Mutating a nanobody against a bacterial plasmid stabilization protein

The target, a plasmid stabilization protein: MITLLAKAERDLRRIGPGPQRGRILAGLRDLDAGSDNLDTKALVGSAPWLRLRVGDYRVLYRDTDSAAGVVHVITRIVHRRELDRAVTTLPEG

The starting nanobody, numbered sequentially along its chain like the target: QVQLVESGGGLVQPGGRLRLSCAASGFTSSLFGIQWYRQSPGTERELVAAILINSGFTDYGDSVKGRFTISRDNAKTTVYLEMNSLKPEDTATYYCSAPYGRREYWGRGTQVTVSS

A model of the two together, with the target as the first chain:
């Protein structure tokens, strides 16, 4: 399951419609499905945060549990050049 | 079997209104999101609107912003496109699509014609 936080929704709007946003949405669908084709990594020094790579973009998220299974909570969707700055703004827990 | 079925298209005068529906069936889990595209003959397919089913995130193409509204029913199996202030340039075949599993599913389309 995917939940977008307010900042992530704003990030999607800023990216705007087009092929890149379509690829990001497809990456989120694959994450929701538990696909083994995804490029995910833990963010070093920022536990429990993870990132999913979609082309030049990085999806910042964390996982929580629910009665329906794992929920991927998406906080930011940023271009790779903005990743370091975005990581400094992640909630601490 | 997995399907998306569009309905609600038709002929309408400029300034008119239509409501399109995209009914999803055969999916064993909730869809992540549904998008509306449109295409006129000889043109590339254009994104019109998108909704993420669980979060409620919506977005719109620049040419329809402020005139079209995407929404979903409470059961999250049908998505609507409310089209207001229709113009001749909105004439197109309208398709809904959804990613599911590792595929993108598409409906057959519904025709919208805006003409006096």
């Amino acid at each position: 399951m995917i939940t977008l936080l307010a900042k992530a929704e704003r990030d999607l709007r800023r990216i705007g419609p087009g092929p890149q946003r379509g690829r990001i949405l497809a990456g989120l669908r694959d994450l929701d499905a538990g696909s083994d084709n995804l490029d995910t990594k833990a963010l070093v020094g920022s536990a429990p945060w993870l990132r999913l790579r979609v082309g030049d973009y990085r999806v910042l998220y964390r996982d929580t549990d629910s009665a329906a299974g794992v929920v991927h909570v998406i906080t930011r969707i940023v271009h790779r050049r903005e990743l370091d700055r975005a990581v400094t703004t992640l909630p601490e827990g | 079997q997995v399907q998306l079925v569009e309905s609600g298209g038709g002929l309408v005068q400029p300034g008119g209104r239509l409501r399109l529906s995209c009914a999803a069936s055969g999916f064993t889990s909730s869809l992540f999101g549904i998008q509306w595209y449109r295409q006129s003959p000889g043109t590339e397919r254009e994104l019109v609107a998108a909704i993420l089913i669980n979060s409620g995130f919506t977005d719109y193409g620049d040419s329809v912003k402020g005139r079209f509204t995407i929404s979903r029913d409470n059961a999250k199996t049908t998505v609507y496109l409310e089209m207001n202030s229709l113009k001749p340039e909105d004439t197109a075949t309208y398709y809904c699509s959804a990613p599911y599993g590792r595929r993108e599913y598409w409906g057959r389309g519904t025709q919208v014609t805006v003409s006096s």

Every structure and binding outcome here is a computed prediction, not a measurement.

1. The first candidate carries F32Y in the nanobody's CDR1 and Y100D in CDR3. The starting design, our baseline, cannot be placed reliably on the target, so neither original residue has known partners. Should these mutations be made, recognition of the target is predicted to deteriorate. The added hydroxyl and negative charge leave the placement uncertain, and no contacts explain the decline.

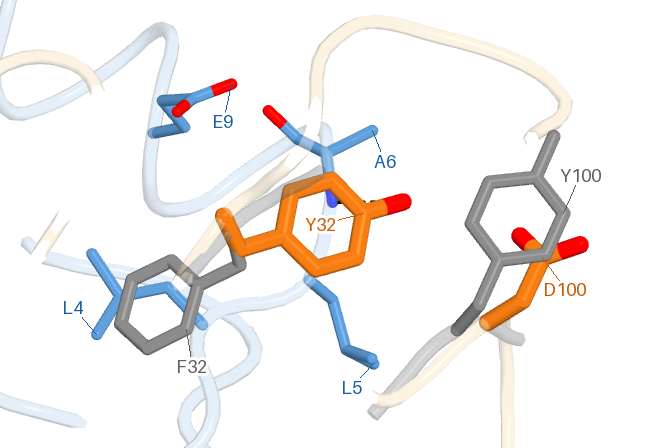
F32Y and Y100D near target L4, L5, A6 and E9, with the old binder overlaid on the new pose, old side chains gray, new ones orange and target residues blue. Here and below, any dashes link polar atoms that lie close in one sampled model; a bond that most other predictions lack is treated as absent in the text.

2. Q35M in CDR1 replaces an amide with a hydrophobic chain, and R102H in CDR3 gives up a firm positive charge. The old residues' contacts are unknown. The pair yields a binder expected to grip less firmly than the baseline. Its position on the target remains unresolved, and it is dropped.

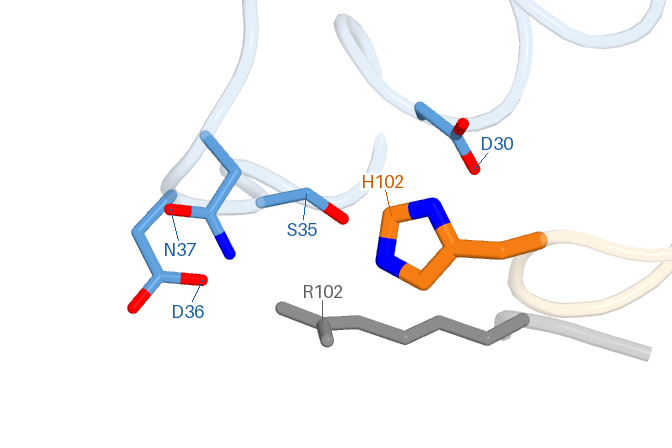
R102H beside target D30, S35, D36 and N37.

3. F57Y adds a hydroxyl in CDR2, while Y100E puts an acid in CDR3, both at positions without established partners. As a result, predicted affinity is lost. There is still no trustworthy interface to interpret. Both candidates with an acid at binder position 100 have declined, but each carries a second mutation.

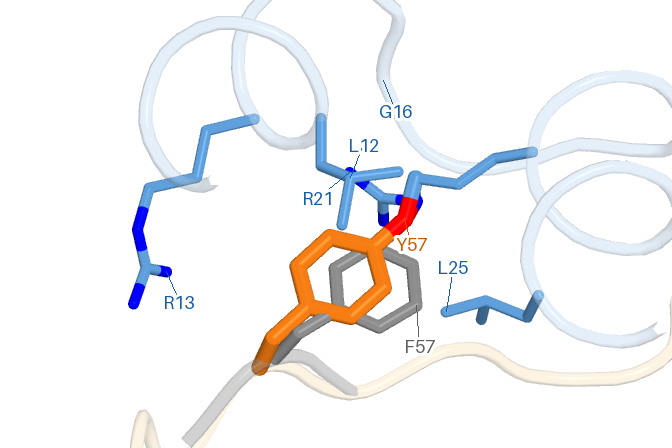
F57Y near target L12, R13, R21 and L25, with the old binder overlaid on the new pose.

4. D59A in CDR2 and R102S in CDR3 trade charged residues of unknown role for small neutral ones. With these mutations, modelled binding deteriorates versus the baseline. This candidate also finds no dependable orientation, so the loss cannot be traced to either charge.

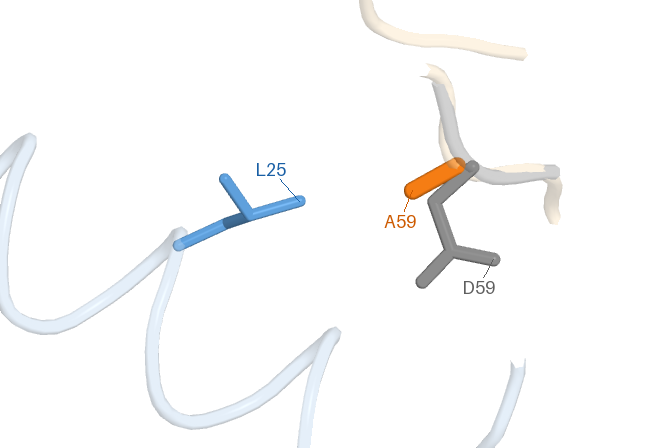
D59A near target L25, with the old binder overlaid on the new pose.

5. F32M swaps a CDR1 ring for a flexible chain, and T58Y adds a ring to CDR2. Neither original residue can be assigned a contact. If both are made, recognition is expected to worsen. The complex stays too uncertain to suggest why, and the starting design remains the baseline.

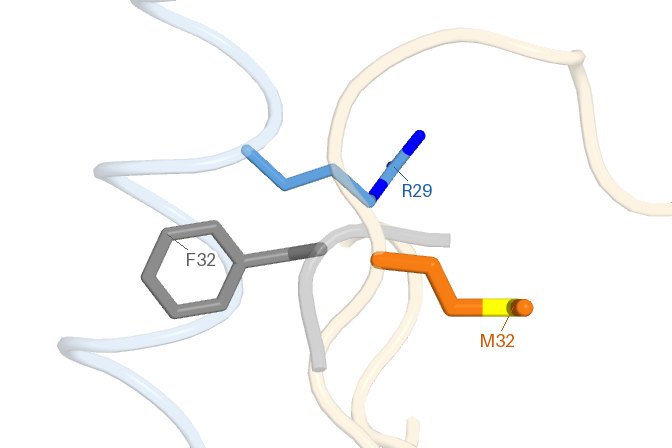
F32M near target R29, with the old binder overlaid on the new pose.

6. L31F and G33E bring an aromatic ring and an acid into CDR1, where the leucine and glycine have no defined partners. They yield a binder predicted to grip more firmly than the baseline, and a credible pose emerges. Binder F31 rests against target I2 and L4 on a strand and L25 and L28 on a helix. Binder E33 forms a salt bridge with target R21 and leans on L25. A hydrophobic anchor beside a charge pair plausibly fixes the orientation. Both mutations are carried forward.

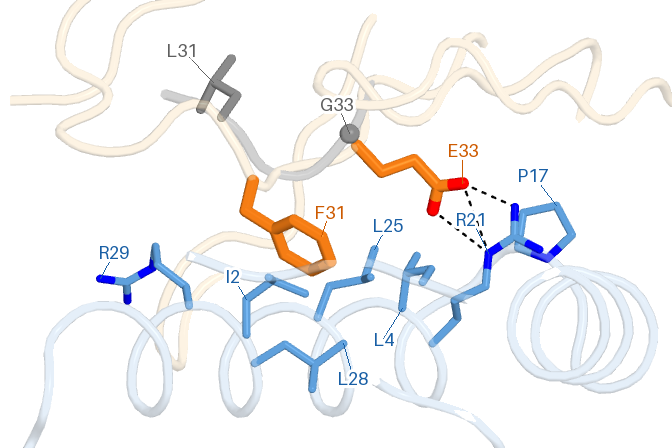
L31F and G33E among target I2, L4, R21, L25 and L28, with the old binder overlaid on the new pose.

7. The next candidate combines F32I in CDR1 with N54F in CDR2. Binder F32 has no consistent partner, and N54 only grazes target I2. As a result of the pair, a great deal of computed affinity is gained. The new F54 covers target I2, L4 and L25, whereas I32 just brushes L25. Binder F31 exchanges target L4 for D32, while binder E33 loses target L25 and Y100 loses R29. Burying the hydrophobic patch under a ring seems the likelier source of the gain, though it is not isolated. Both mutations join the baseline.

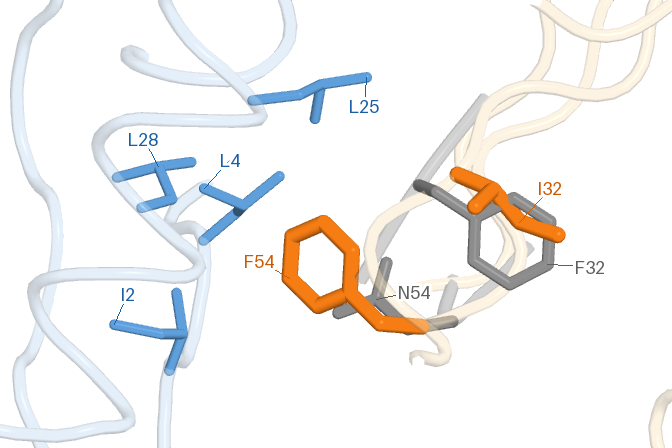
N54F and F32I with target I2, L4, L25 and L28.

8. F31A and F57I each remove a ring. Binder F31 lies against target I2, L28, R29 and D32, and F57 against E9, L12, R13 and R21. With these mutations, predicted binding deteriorates sharply. A31 reaches only target R29, adding a backbone hydrogen bond, and I57 retains only E9 and R13. Binder A50 and D59 pick up target P17, and Y100 regains R29, but these contacts apparently cannot replace the surface the rings buried. The baseline stays.

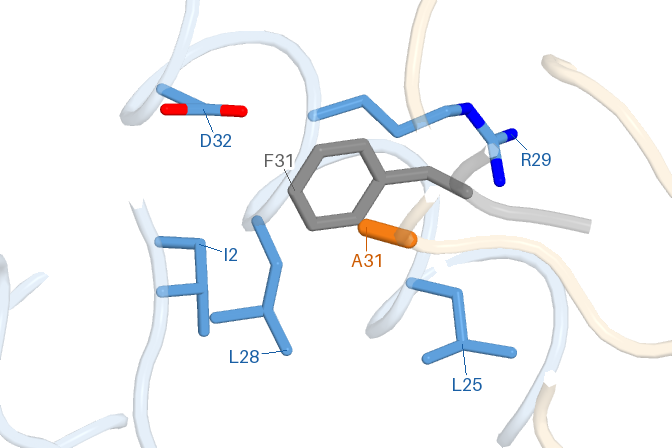
F31A with target I2, L25, L28, R29 and D32.

9. Q35V in CDR1 is paired with S55N in CDR2. Binder Q35 skims target P17, a loop residue, and S55 skims L4. Should both be made, recognition is predicted to improve. V35 settles against P17, as do binder E33 and A50, while N55 makes only glancing contact with target L4 and E9. A compact hydrophobic side chain probably suits the proline ring better than a long polar one. The pair is adopted.

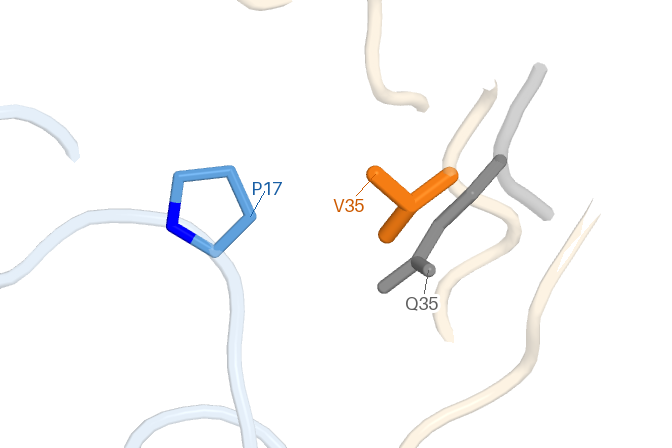
Q35V beside target P17.

10. V35D and F54I alter the binder valine that meets target P17 and the ring that covers I2, L4 and L25. They yield a binder expected to grip far less firmly than the baseline. Neither new residue holds a lasting contact, and CDR1 rearranges, with F31 and E33 moving onto target L25 and away from D32 and P17 respectively. An acid is likely a poor neighbor for proline, and isoleucine, although hydrophobic, may lack the ring's reach. The candidate is discarded.

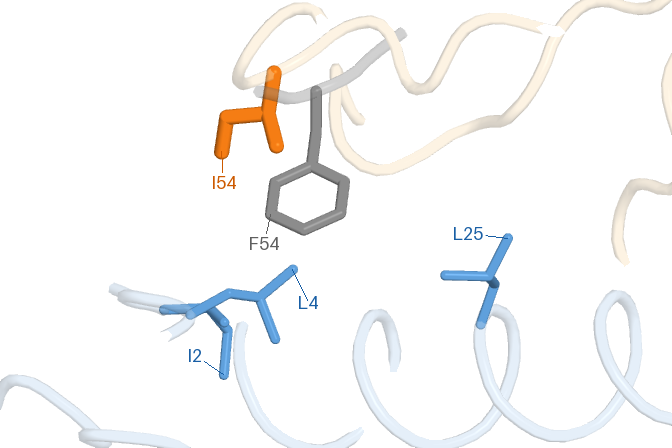
F54I with target I2, L4 and L25.

11. E33L is tried with F57Y. Binder E33 touches target P17 and pairs with R21, while F57 lies along the helical residues E9, L12 and R13. As a result of these mutations, much of the predicted affinity is lost, and the nanobody can no longer be placed reliably. Leucine cannot form the salt bridge, which is a plausible cause. However, F57Y also appears in the weaker third candidate, so its hydroxyl may contribute.

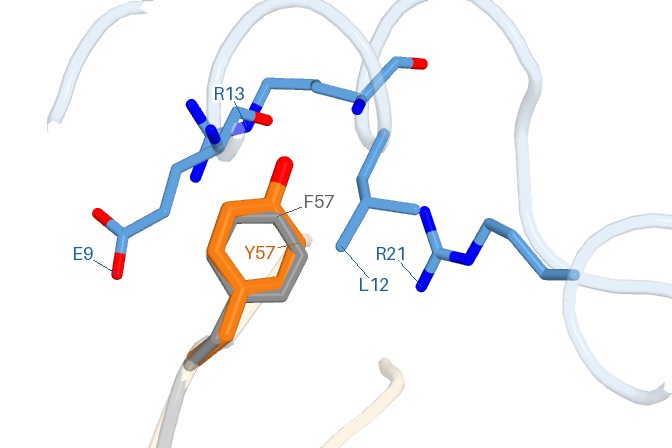
F57Y near target E9, L12, R13 and R21, with the variant overlaid on the earlier design's pose.

12. F54N restores the original asparagine, and E104Q neutralizes a CDR3 acid. Binder F54 spans target I2, L4 and L25, and E104 rests against P19. With this pair, computed binding falls steeply versus the baseline. N54 merely grazes I2, and Q104 has no stable partner. CDR1 shifts much as in candidate 10, and binder A50 also leaves target P17. That shared shift suggests the ring at binder position 54 steadies the wider interface, so the baseline keeps it.

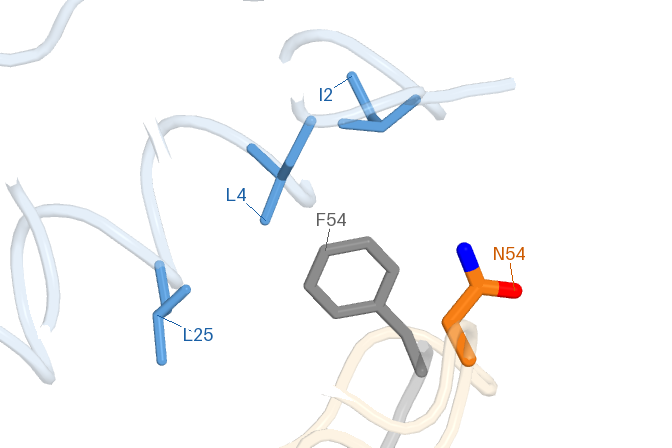
F54N with target I2, L4 and L25.

13. E33W and L52Q replace the binder acid that engages target P17 and R21 and the CDR2 leucine that meets L25. If they are made, recognition is expected to deteriorate severely. No convincing pose survives. As with E33L, the charge partner for R21 is gone; tryptophan may also crowd the site, and glutamine puts a polar group beside a hydrophobic residue. These effects cannot be separated, and neither mutation is kept.

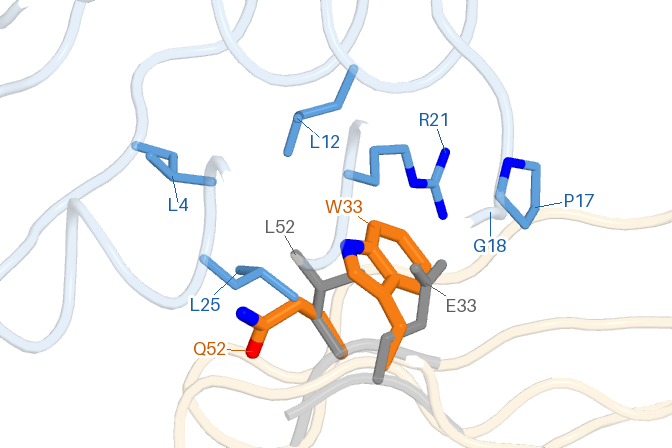
E33W and L52Q near target P17, G18, R21 and L25, with the variant overlaid on the earlier design's pose.

14. S29P in CDR1 comes with Y100F in CDR3. Binder S29 touches target R29, while Y100 has no persistent contact. The pair yields a binder modelled to grip less firmly than the baseline. F100 reaches target A26 and R29, and binder G101 forms a backbone hydrogen bond with target G22. However, the new proline loses R29, binder E33 leaves target P17, and F54 leaves L25. Proline may constrain CDR1 awkwardly, outweighing the added CDR3 contacts. The baseline is unchanged.

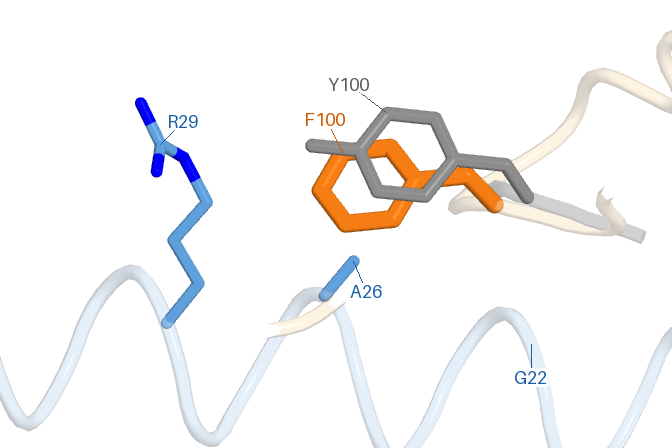
Y100F with target G22, A26 and R29.

15. T58A and E104S shorten side chains in CDR2 and CDR3. Binder T58 makes a backbone hydrogen bond to target R13, and E104 touches P19. As a result, predicted affinity is neither appreciably gained nor lost. A58 preserves the bond, which needs no particular side chain, while S104 loses target P19 and binder F57 slips off L12. The P19 contact thus looks dispensable, pointing to F54N as the main cost in candidate 12. The baseline is retained.

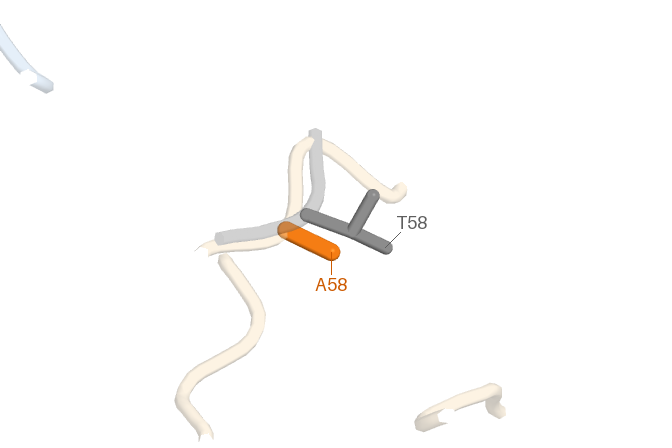
T58A, with no target residue close enough to draw.

16. F31Y adds a hydroxyl to the binder ring that meets target I2, L28, R29 and D32, and L52I reshapes the side chain against L25. With these mutations, predicted binding improves over the baseline. Y31 keeps the ring's partners and hydrogen-bonds to target D32, while I52 still meets L25. Binder E33 gains contact with target R21 and L25 and a hydrogen bond to the G18 backbone, although F54 loses L25. The added polar bonds plausibly explain the gain, with credit shared between the mutations. Both are carried forward.

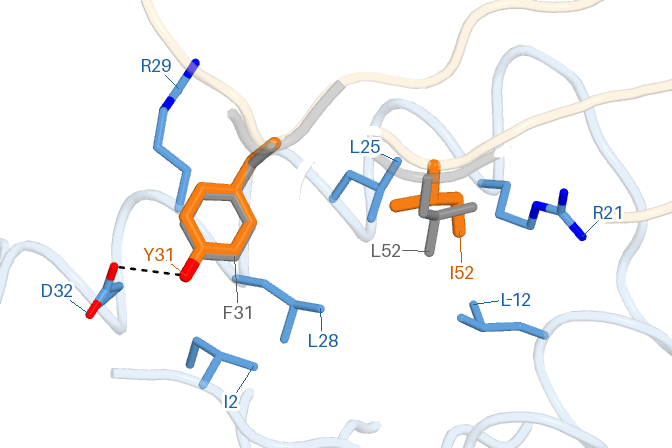
F31Y and L52I among target I2, R21, L25, L28, R29 and D32.

17. Y31E and I32S make CDR1 more polar. Binder Y31 lies against target I2, L28, R29 and D32, hydrogen-bonding to the last, and I32 brushes L25. Should both be made, recognition is predicted to deteriorate greatly. S32 meets target L25, but E31 only skims R29. Binder S29 loses target R29, and E33 loses P17 and its bond to G18. As with alanine, removing the ring probably uproots an anchor, and glutamate may also be repelled by target D32. The baseline stands.

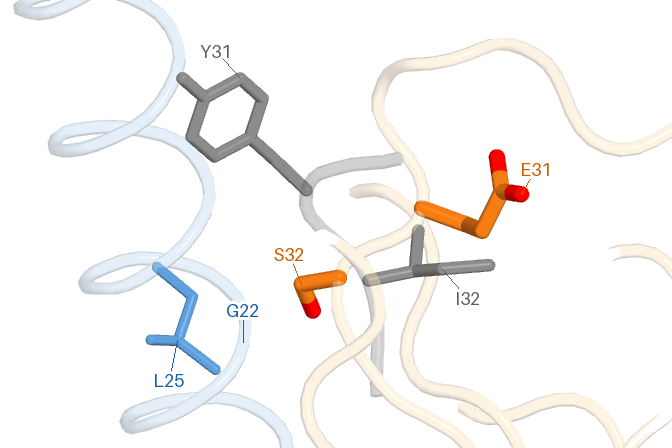
Y31E and I32S near target G22 and L25, with the old binder overlaid on the new pose.

Candidate 16 is the best design overall, with a confidently modelled interface and far better predicted binding than the start. It carries L31Y, F32I, G33E, Q35V, L52I, N54F and S55N: QVQLVESGGGLVQPGGRLRLSCAASGFTSSYIEIVWYRQSPGTERELVAAIIIFNGFTDYGDSVKGRFTISRDNAKTTVYLEMNSLKPEDTATYYCSAPYGRREYWGRGTQVTVSS

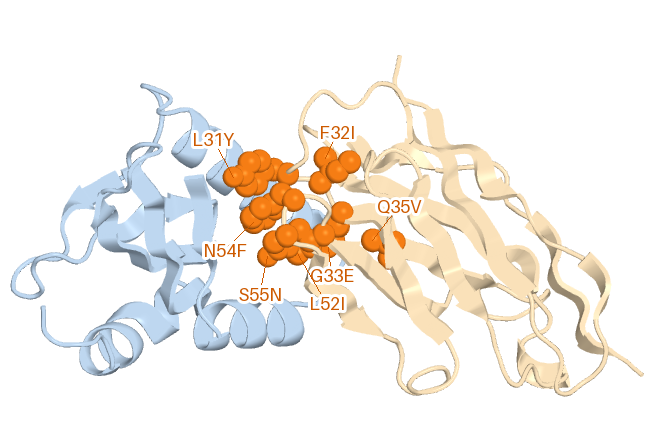
The whole final complex, with the target pale blue, the binder pale orange and side chains that differ from the start as orange spheres.

For this target, the predictions favor an interface carried mainly by CDR1 and CDR2, with aromatic rings at binder positions 31, 54 and 57. Tyrosine suits 31, covering target I2, L28 and R29 while hydrogen-bonding to D32. Phenylalanine suits 54, against target I2, and 57, along E9, L12 and R13. Acids answer the target's arginines: binder E33 pairs with R21, and D59 with R13 and R21. Compact nonpolar side chains fill in around them, with binder V35, A50 and framework L47 at target P17, and I52 at L25.

Binder positions 58 and 104 appear tolerant of smaller residues. The predictions discourage removing the rings, replacing the acid at 33 with a hydrophobic residue, and placing acids at 31 or 35. Proline at 29, glutamine at 52 and tyrosine at 57 are also suspect. Since every candidate pairs two mutations, these preferences for individual positions remain inferences.